# Mutating an antibody Fv against an ArsR family regulator

The target is an ArsR family transcriptional regulator from Alteraurantiacibacter.

Target sequence: MNESLDPKLDQAFAALSDPTRRAILRQLARGEASVGEIALHHPISQPAISRHLKVLEEAGLVETVRSAQARPRRLRPDGMVRAQRFLDEMAAYWPDRFDRLGQFLEQERDHK

Starting Fv, numbered sequentially along each chain: VH: QVQLQQSGAELVKPGASVKLSCKASGYTSTDYGMYWVKQRPGQGLEWIGEIIVDFGIINFNEKFKSKATLTVDKSSSTAYMQLSSLTSEDSAVYYCTRNDDKLYWGQGTLVTVSA VL: DIQMTQSPASLSVSVGETVTITCRASENISYDLAWYQQKQGKSPQLLVYAAKKLVDGVPSRFSGSGSGTQYSLKINSLQSEDFGSYYCQHGDEDPKTFGGGTKLEIK

Modelled complex:
């Protein structure tokens, strides 16, 4: 019930559903960067990067840092909390899948 | 092939409103933005604003915030810009563009405001 | 607002010459600069983004350079199809301001 009326959760998953936005997030996990600096590493135009960043900011995943003469973007520290909480709730209702993951991880430890 | 088709020229009186359209074809997604740009005769380009309707994002150049209203009809892939309270300074060619196609702009719509 | 000062406003040159157009931002825009070409009576077309990356299909005689507040578009060995107007634009913050333009004319 609350999930269908949670526009912030909807925004978070919508923002994550694009491979370019996920690539931008991976880049920003390595350090903050300006729109132009991000665009140097992507095959799409600078306006497209700017729009992806606005979508990520609206969803609360990214923020603009105001410093000196620069406006780099960075990951918000708590940006993923809402989406992660939902996924954690669903994990509680999927014991069969997580039992298989647990068995896989124990096999990896034993093998190594 | 990618195309942006804009509505035809408008001749309007001061104080009126006009609604310009920009229909996109050949695109596969609506989550990229639509930009609007103004060019008065013999003058340069001005960024009006952008809309990304799927995310509730509408941004304006503050100069145009009370002048322009941006909407999108996703079912027809058509973006709209309504200009209100027209004056002679609003006489211009208005362009739309989507940046994911790299090269394609609408052909422009001439608006002429004449007493 | 970030102001973009573009120069020269116009330039009269011959085919085969090399042209440099400059754009100065009032604040650091960290490579967030695009160059557009507009031929008479036509829509603008993107040539360069991220200060120095050429759009696919743009001839290699075009090149962008610069950093910080100072950026340039260079056209080597000008061709007849290169005449028209050129604009820079930043996108580092809203509004995404254009330069005043450079009209490139046949001498």
């Amino acid at each position: 019930m609350n999930e269908s009326l949670d526009p912030k959760l909807d925004q978070a998953f919508a923002a994550l559903s694009d491979p370019t936005r996920r690539a931008i997030l991976r880049q920003l996990a390595r350090g903050e960067a300006s729109v132009g600096e991000i665009a140097l590493h992507h095959p799409i135009s600078q306006p497209a990067i700017s729009r992806h960043l606005k979508v990520l900011e609206e969803a609360g995943l990214v923020e603009t840092v105001r410093s000196a003469q620069a406006r780099p973007r960075r990951l918000r520290p708590d940006g993923m909390v809402r989406a992660q909480r939902f996924l954690d709730e669903m994990a509680a209702y999927w014991p069969d899948r997580f039992d298989r993951l647990g068995q896989f991880l124990e096999q990896e430890r034993d093998h190594k | 092939q990618v195309q942006l088709q804009q509505s035809g020229a408008e001749l309007v009186k001061p104080g009126a409103s006009v609604k310009l359209s920009c229909k996109a074809s050949g695109y596969t997604s609506t989550d990229y933005g639509m930009y609007w740009v103004k060019q008065r005769p013999g003058q340069g380009l001005e960024w009006i604003g952008e809309i990304i309707v799927d995310f509730g994002i509408i941004n304006f150049n503050e100069k145009f915030k009370s002048k322009a209203t941006l909407t999108v009809d996703k079912s027809s892939s058509t973006a709209y810009m309504q200009l209100s309270s027209l004056t002679s300074e609003d006489s211009a060619v208005y362009y739309c563009t989507r940046n994911d196609d790299k090269l394609y702009w609408g052909q422009g719509t001439l608006v002429t405001v004449s007493a | 607002d970030i102001q973009m000062t573009q120069s020269p406003a116009s330039l009269s040159v011959s085919v085969g010459e090399t042209v440099t157009i400059t754009c100065r931002a009032s604040e650091n825009i960290s490579y967030d600069l695009a160059w557009y070409q507009q031929k008479q009576g036509k829509s603008p077309q993107l040539l360069v983004y991220a200060a120095k990356k050429l759009v696919d299909g743009v001839p290699s005689r075009f090149s962008g350079s610069g950093s910080g507040t100072q950026y340039s578009l260079k056209i080597n060995s000008l061709q007849s199809e290169d005449f028209g107007s050129y604009y820079c634009q930043h996108g580092d913050e809203d509004p995404k301001t254009f330069g005043g333009g450079t009209k490139l004319e046949i001498k």

All structures and binding outcomes here are computed predictions, and none has been measured.

## VL D32K

Due to VL D32K, the predicted interaction is undermined. In the parent sequence, this CDR-L1 aspartate lies against target V35 and G36 and hydrogen-bonds to Q46. With lysine, the Fv has no reliable modeled placement, so there are no new contacts to inspect. A long, positive side chain may not fit here, and the aspartate stays.

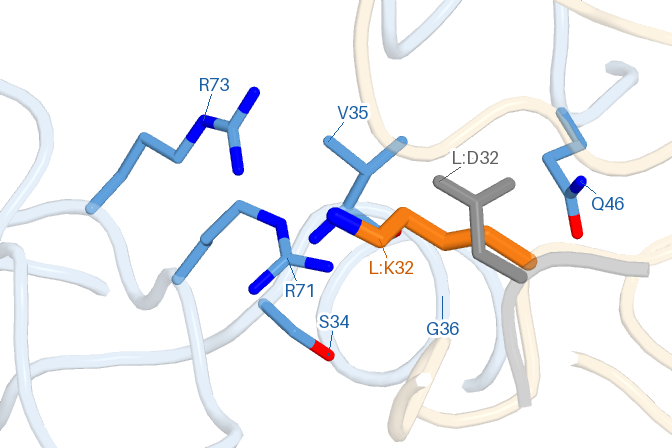
VL D32K overlaid on the parent's pose near target V35, G36 and Q46, with the old side chain gray, the new one orange and target residues blue. These views use one predicted model apiece and draw its polar contacts as dashes; a bond that most other predictions lack is treated as absent in the text.

## VH N99D

When VH N99D is modeled, the complex with the target is stabilized. The CDR-H3 asparagine touches target P47 and hydrogen-bonds to its backbone. Aspartate instead rests against A48 and R51, forming a salt bridge with the arginine. The two side chains are almost the same size, so the added charge is the likely benefit. This candidate becomes the parent sequence.

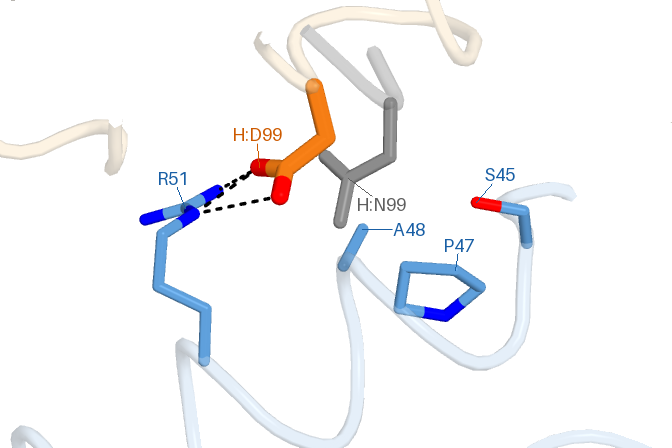
VH N99D with target P47, A48 and R51.

## VH D99I

Predicted engagement of the target by the VH D99I variant wanes. Isoleucine contacts target P47 and A48 and has a backbone hydrogen bond with R51, but it cannot keep the salt bridge. Nonpolar contact appears to be a poor substitute for pairing with that arginine, and VH D99 is retained.

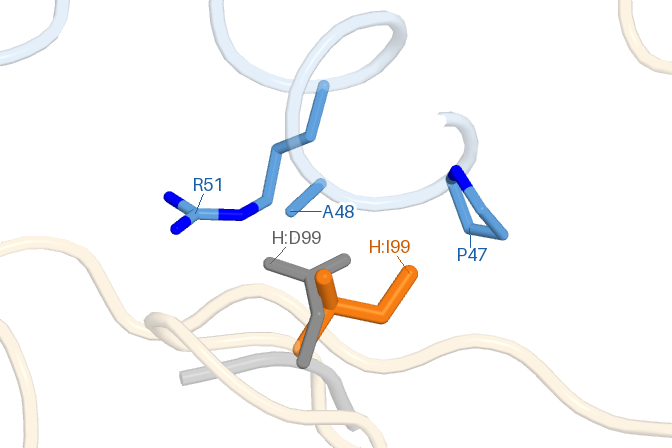
VH D99I with target P47, A48 and R51.

## VL D32V

Due to VL D32V, the modeled interaction is weakened. Valine touches target V35 and Q46, but gives up the aspartate's contact with G36 and its hydrogen bond to Q46. A branched side chain that cannot hydrogen-bond probably suits this partly polar spot badly. The parent sequence is unchanged.

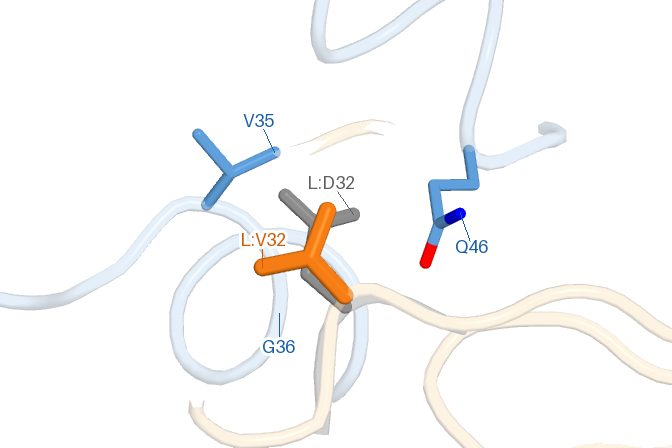
VL D32V with target V35, G36 and Q46.

## VH I57L and VH D99N

When VH I57L and VH D99N are modeled together, the complex is destabilized. In CDR-H2, isoleucine spans target K54, V55 and E58, whereas leucine reaches only E58. Asparagine returns to target P47 and forfeits the R51 salt bridge. We have already seen asparagine fare worse than aspartate here, so the leucine's own effect remains uncertain. Neither mutation is kept.

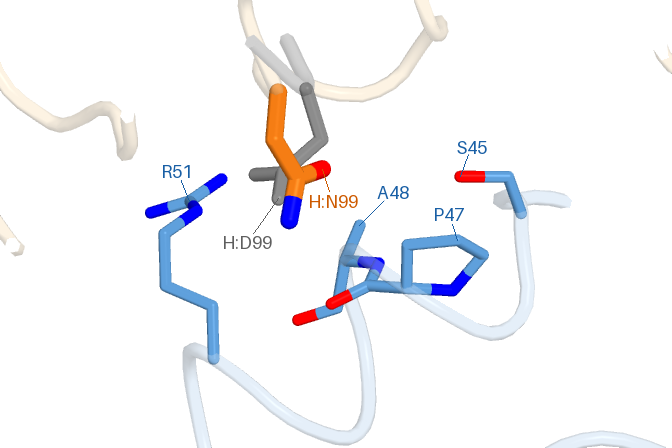
VH D99N with target P47, A48 and R51.

## VL S30D

Engagement by the VL S30D variant is predicted to persist about unchanged. The backbone hydrogen bond between this CDR-L1 position and target S34 survives, as it needs no particular binder side chain. Aspartate adds contact with S34 but brings its negative charge near target E37, and the effects may cancel. The parent sequence keeps serine.

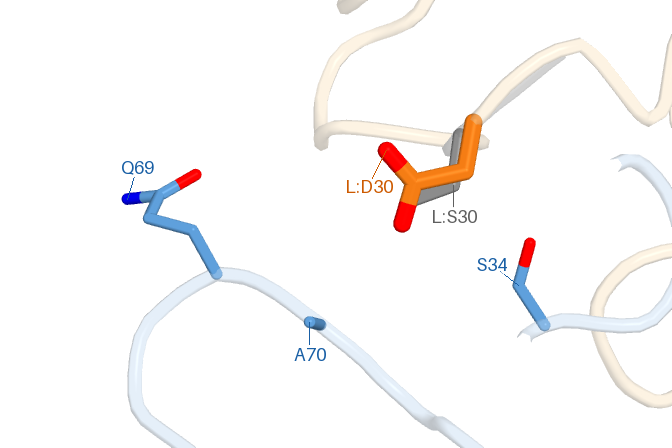
VL S30D with target S34, Q69 and A70.

## VL D94T

Due to VL D94T, the computed interaction is undermined. The CDR-L3 aspartate forms a salt bridge with target K54, which the neutral threonine only grazes. New contacts elsewhere, including a hydrogen bond from VL S30 to target E37, apparently fail to make up for the lost charge pair. The aspartate stays.

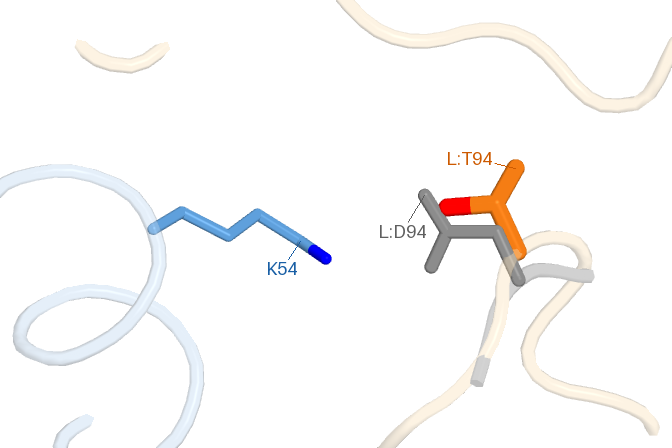
VL D94T with target K54.

## VH F55R

When VH F55R is modeled, the complex is severely destabilized. The CDR-H2 phenylalanine covers target A14, A15 and V55, a nonpolar patch on the helices. With arginine, no dependable binding arrangement emerges. Placing a charge against such a surface is plausibly costly, and the candidate is dropped.

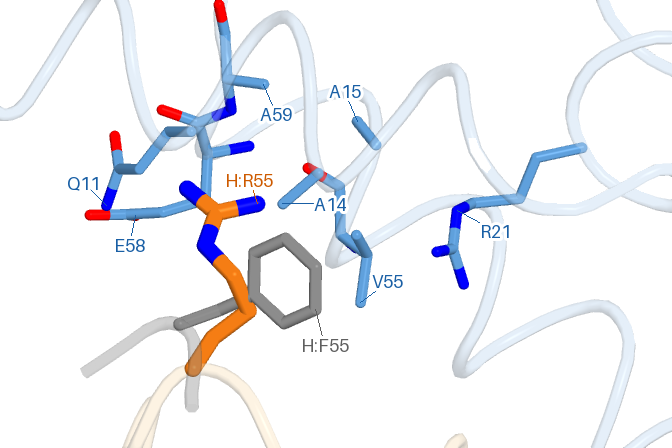
VH F55R overlaid on the parent's pose, with target A14, A15, R21 and V55.

## VH Y32F and VH G33K

Predicted engagement by the variant carrying VH Y32F and VH G33K declines. Both CDR-H1 positions only skim target R51 in the parent sequence, and phenylalanine does likewise. Lysine presses against R51, bringing two positive side chains together, while VH I52 and VH F55 lose some nonpolar contact. Repulsion or crowding could be responsible, but the mutations are not tested separately. Both are discarded.

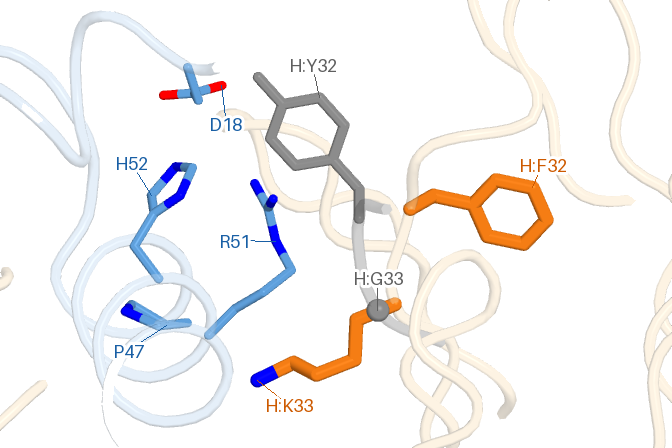
VH Y32F and VH G33K with target D18, P47, R51 and H52.

## VL S30N and VL E93S

Due to VL S30N and VL E93S, the predicted interaction is weakened. Asparagine keeps the backbone bond to target S34 and adds a hydrogen bond to E37. In CDR-L3, serine loses the glutamate's salt bridge with target R66 and most of its contact with R71. Neighboring VL D92 also loses its salt bridge with target R73. Poorer pairing with these arginines is a reasonable explanation, though neither mutation is isolated. Neither is carried forward.

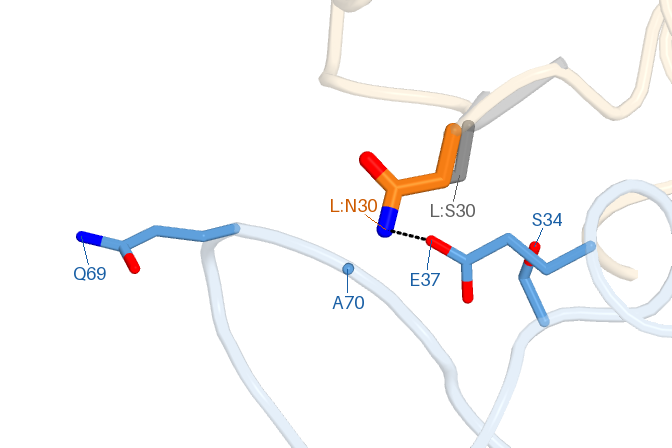
VL S30N with target S34, E37, Q69 and A70.

## VL Y31T

When VL Y31T is modeled, the complex is essentially unaffected. The CDR-L1 tyrosine lies against target G36, while threonine only brushes S34, G36, E37 and Q46. VL A50 picks up contact with target G36, which may compensate. The ring seems dispensable, but removing it offers no clear gain, so tyrosine remains.

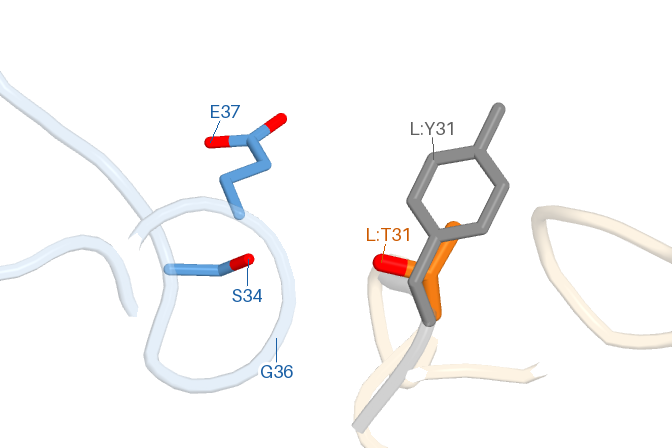
VL Y31T with target S34, G36 and E37.

## VL D32S

Engagement by the VL D32S variant is predicted to intensify. Serine gives up the aspartate's packing against target V35 and G36 and its hydrogen bond to Q46, and bonds to the backbone of G36 instead. Recall that lysine and valine both fare worse here. Together, the results suggest a tight site that prefers a small polar group and does not depend on the Q46 bond. This candidate is the new parent sequence.

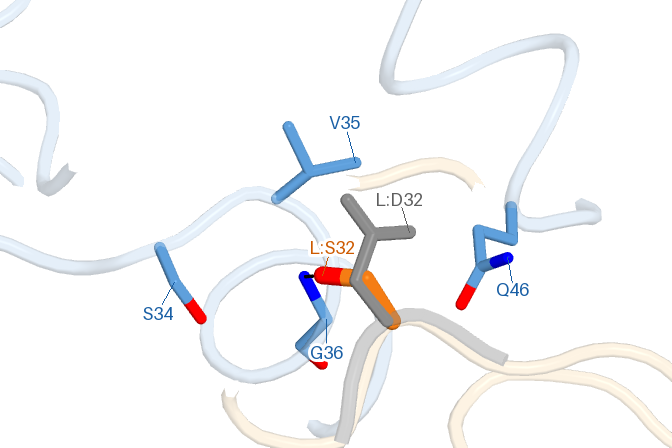
VL D32S with target V35, G36 and Q46.

## VH D54L and VL G91N

Due to VH D54L and VL G91N, the modeled interaction is reinforced. The CDR-H2 aspartate has no consistent target contact, whereas leucine settles against target V55. Next door, VH F55 extends its contacts to target Q11 and E58. In CDR-L3, glycine only grazes the target, but asparagine rests against Q46 and hydrogen-bonds to its backbone. Each mutation puts an underused position to work, so either or both may help. Both enter the parent sequence.

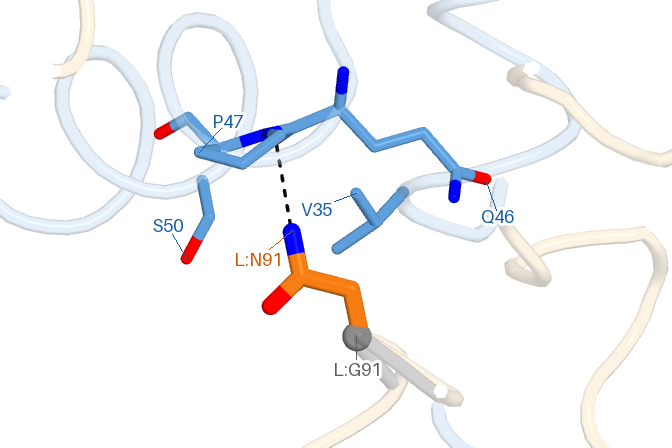
VL G91N with target V35, Q46, P47 and S50.

## VL L33F and VL D94N

When VL L33F and VL D94N are modeled, the complex is greatly destabilized. In the parent sequence, the CDR-L1 leucine has a backbone hydrogen bond with target Q46, and the aspartate pairs with target K54. The candidate cannot be placed on the target with confidence. Asparagine removes a charge, as threonine did, and the bulkier phenylalanine might distort its loop, but we cannot apportion the loss. Both are rejected.

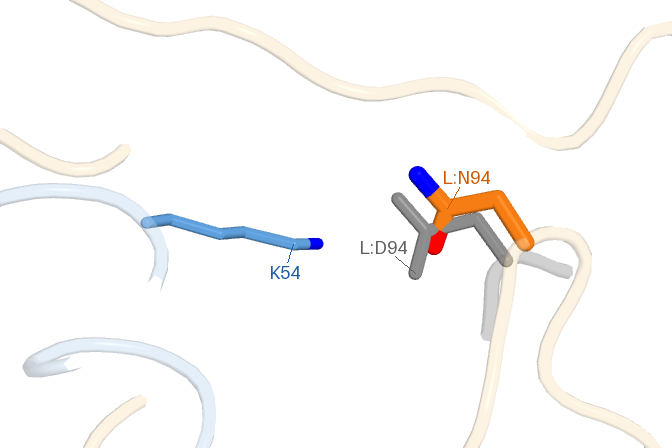
VL D94N overlaid on the parent's pose, with target K54.

## VH F55E and VL N91S

Predicted engagement by the variant with VH F55E and VL N91S wanes. Phenylalanine contacts target Q11, A14, V55, E58 and A59, of which glutamate keeps only V55. Serine loses the asparagine's hold on target Q46, and VH L54 loses contact with target V55. The result is consistent with a charge being unwelcome at VH 55, although the serine may contribute too. The parent sequence stands.

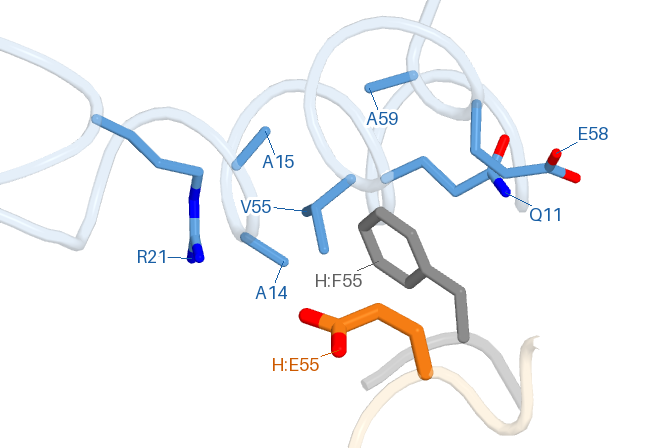
VH F55E with target Q11, A14, V55, E58 and A59.

## VH Y35Q and VL D92Y

Due to VH Y35Q and VL D92Y, the computed interaction is sharply undermined. The CDR-H1 tyrosine rests on target P47, while glutamine finds no lasting contact. In CDR-L3, the new tyrosine hydrogen-bonds to the backbone of target A70 but loses the aspartate's R71 salt bridge and backbone bond with R73. VL N28 and VL E93 also lose bonds to the target's R66–R71 stretch. Two separate regions suffer at once, which may explain the size of the drop. Neither mutation is kept.

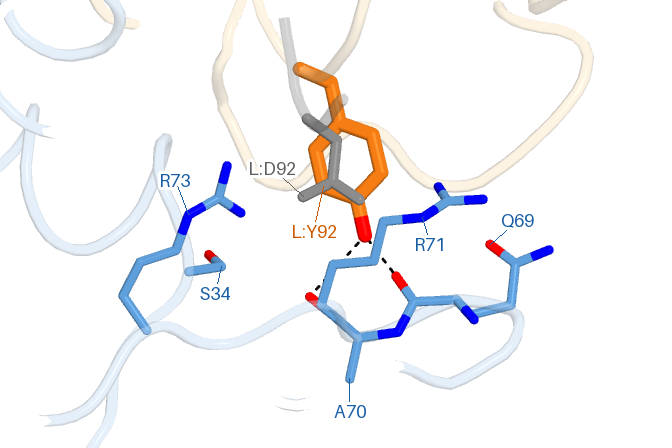
VL D92Y with target A70, R71 and R73.

## VH I52L and VH F55W

When VH I52L and VH F55W are modeled, the complex is destabilized. In CDR-H2, leucine keeps the isoleucine's contact with target R51 but loses K54. Tryptophan gains target A15 while giving up E58 and A59, and VH L54 no longer touches target V55. Both replacements are hydrophobic, so shape probably matters too, though we cannot tell which is responsible. Both are set aside.

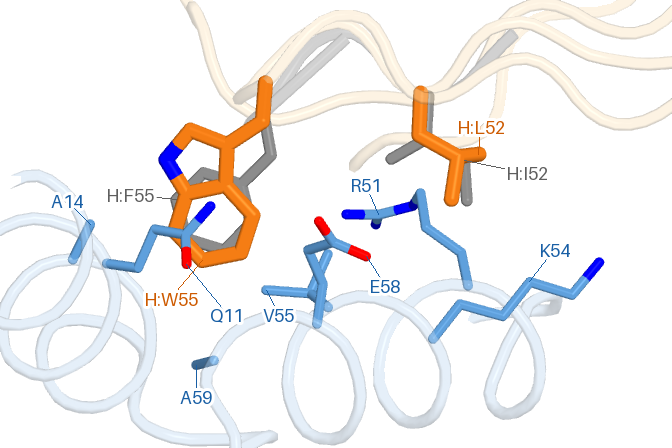
VH I52L and VH F55W with target Q11, A14, R51, K54, V55, E58 and A59.

## The resulting Fv

The best design overall carries VH D54L, VH N99D, VL D32S and VL G91N. It is predicted to bind far better than the starting Fv, and its interface is modeled with confidence.

Final sequence: VH: QVQLQQSGAELVKPGASVKLSCKASGYTSTDYGMYWVKQRPGQGLEWIGEIIVLFGIINFNEKFKSKATLTVDKSSSTAYMQLSSLTSEDSAVYYCTRDDDKLYWGQGTLVTVSA VL: DIQMTQSPASLSVSVGETVTITCRASENISYSLAWYQQKQGKSPQLLVYAAKKLVDGVPSRFSGSGSGTQYSLKINSLQSEDFGSYYCQHNDEDPKTFGGGTKLEIK

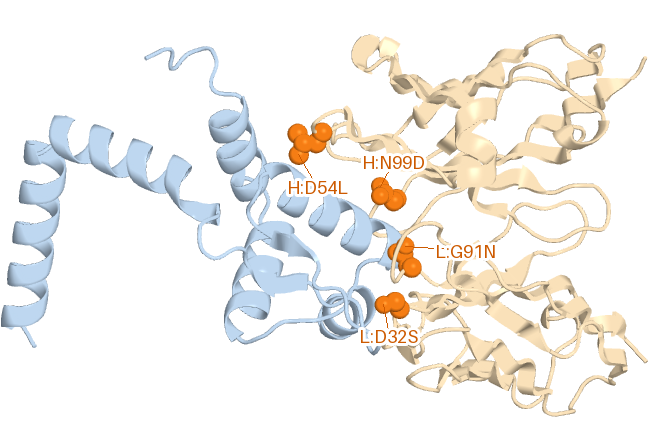
The whole final complex, with the target pale blue, the Fv pale orange and the side chains that differ from the start as orange spheres.

## What this target wants from a binder

The predictions favor acidic side chains facing the target's basic residues. The clearest cases are VH D99 with target R51 and VL D94 with target K54. VL D92 and VL E93 face target R66, R71 and R73 and also look worth keeping, although each is changed only alongside another mutation.

Around target A14 and V55, the predictions favor a well-fitted hydrophobic CDR-H2, with phenylalanine at VH 55 and isoleucines at VH 52 and VH 57. Leucine at VH 54 extends this cluster, though its benefit cannot be separated from that of VL N91.

Near target G36 and Q46, they favor compact polar side chains that bond to the target's backbone: serine at VL 32 and probably asparagine at VL 91. VL 30 and VL 31 each tolerate a substitution with little predicted change.

The changes to avoid, according to the predictions, are removing the acids that pair with target arginines and lysine, placing a charge at VH 55, and putting a long basic or branched nonpolar side chain at VL 32.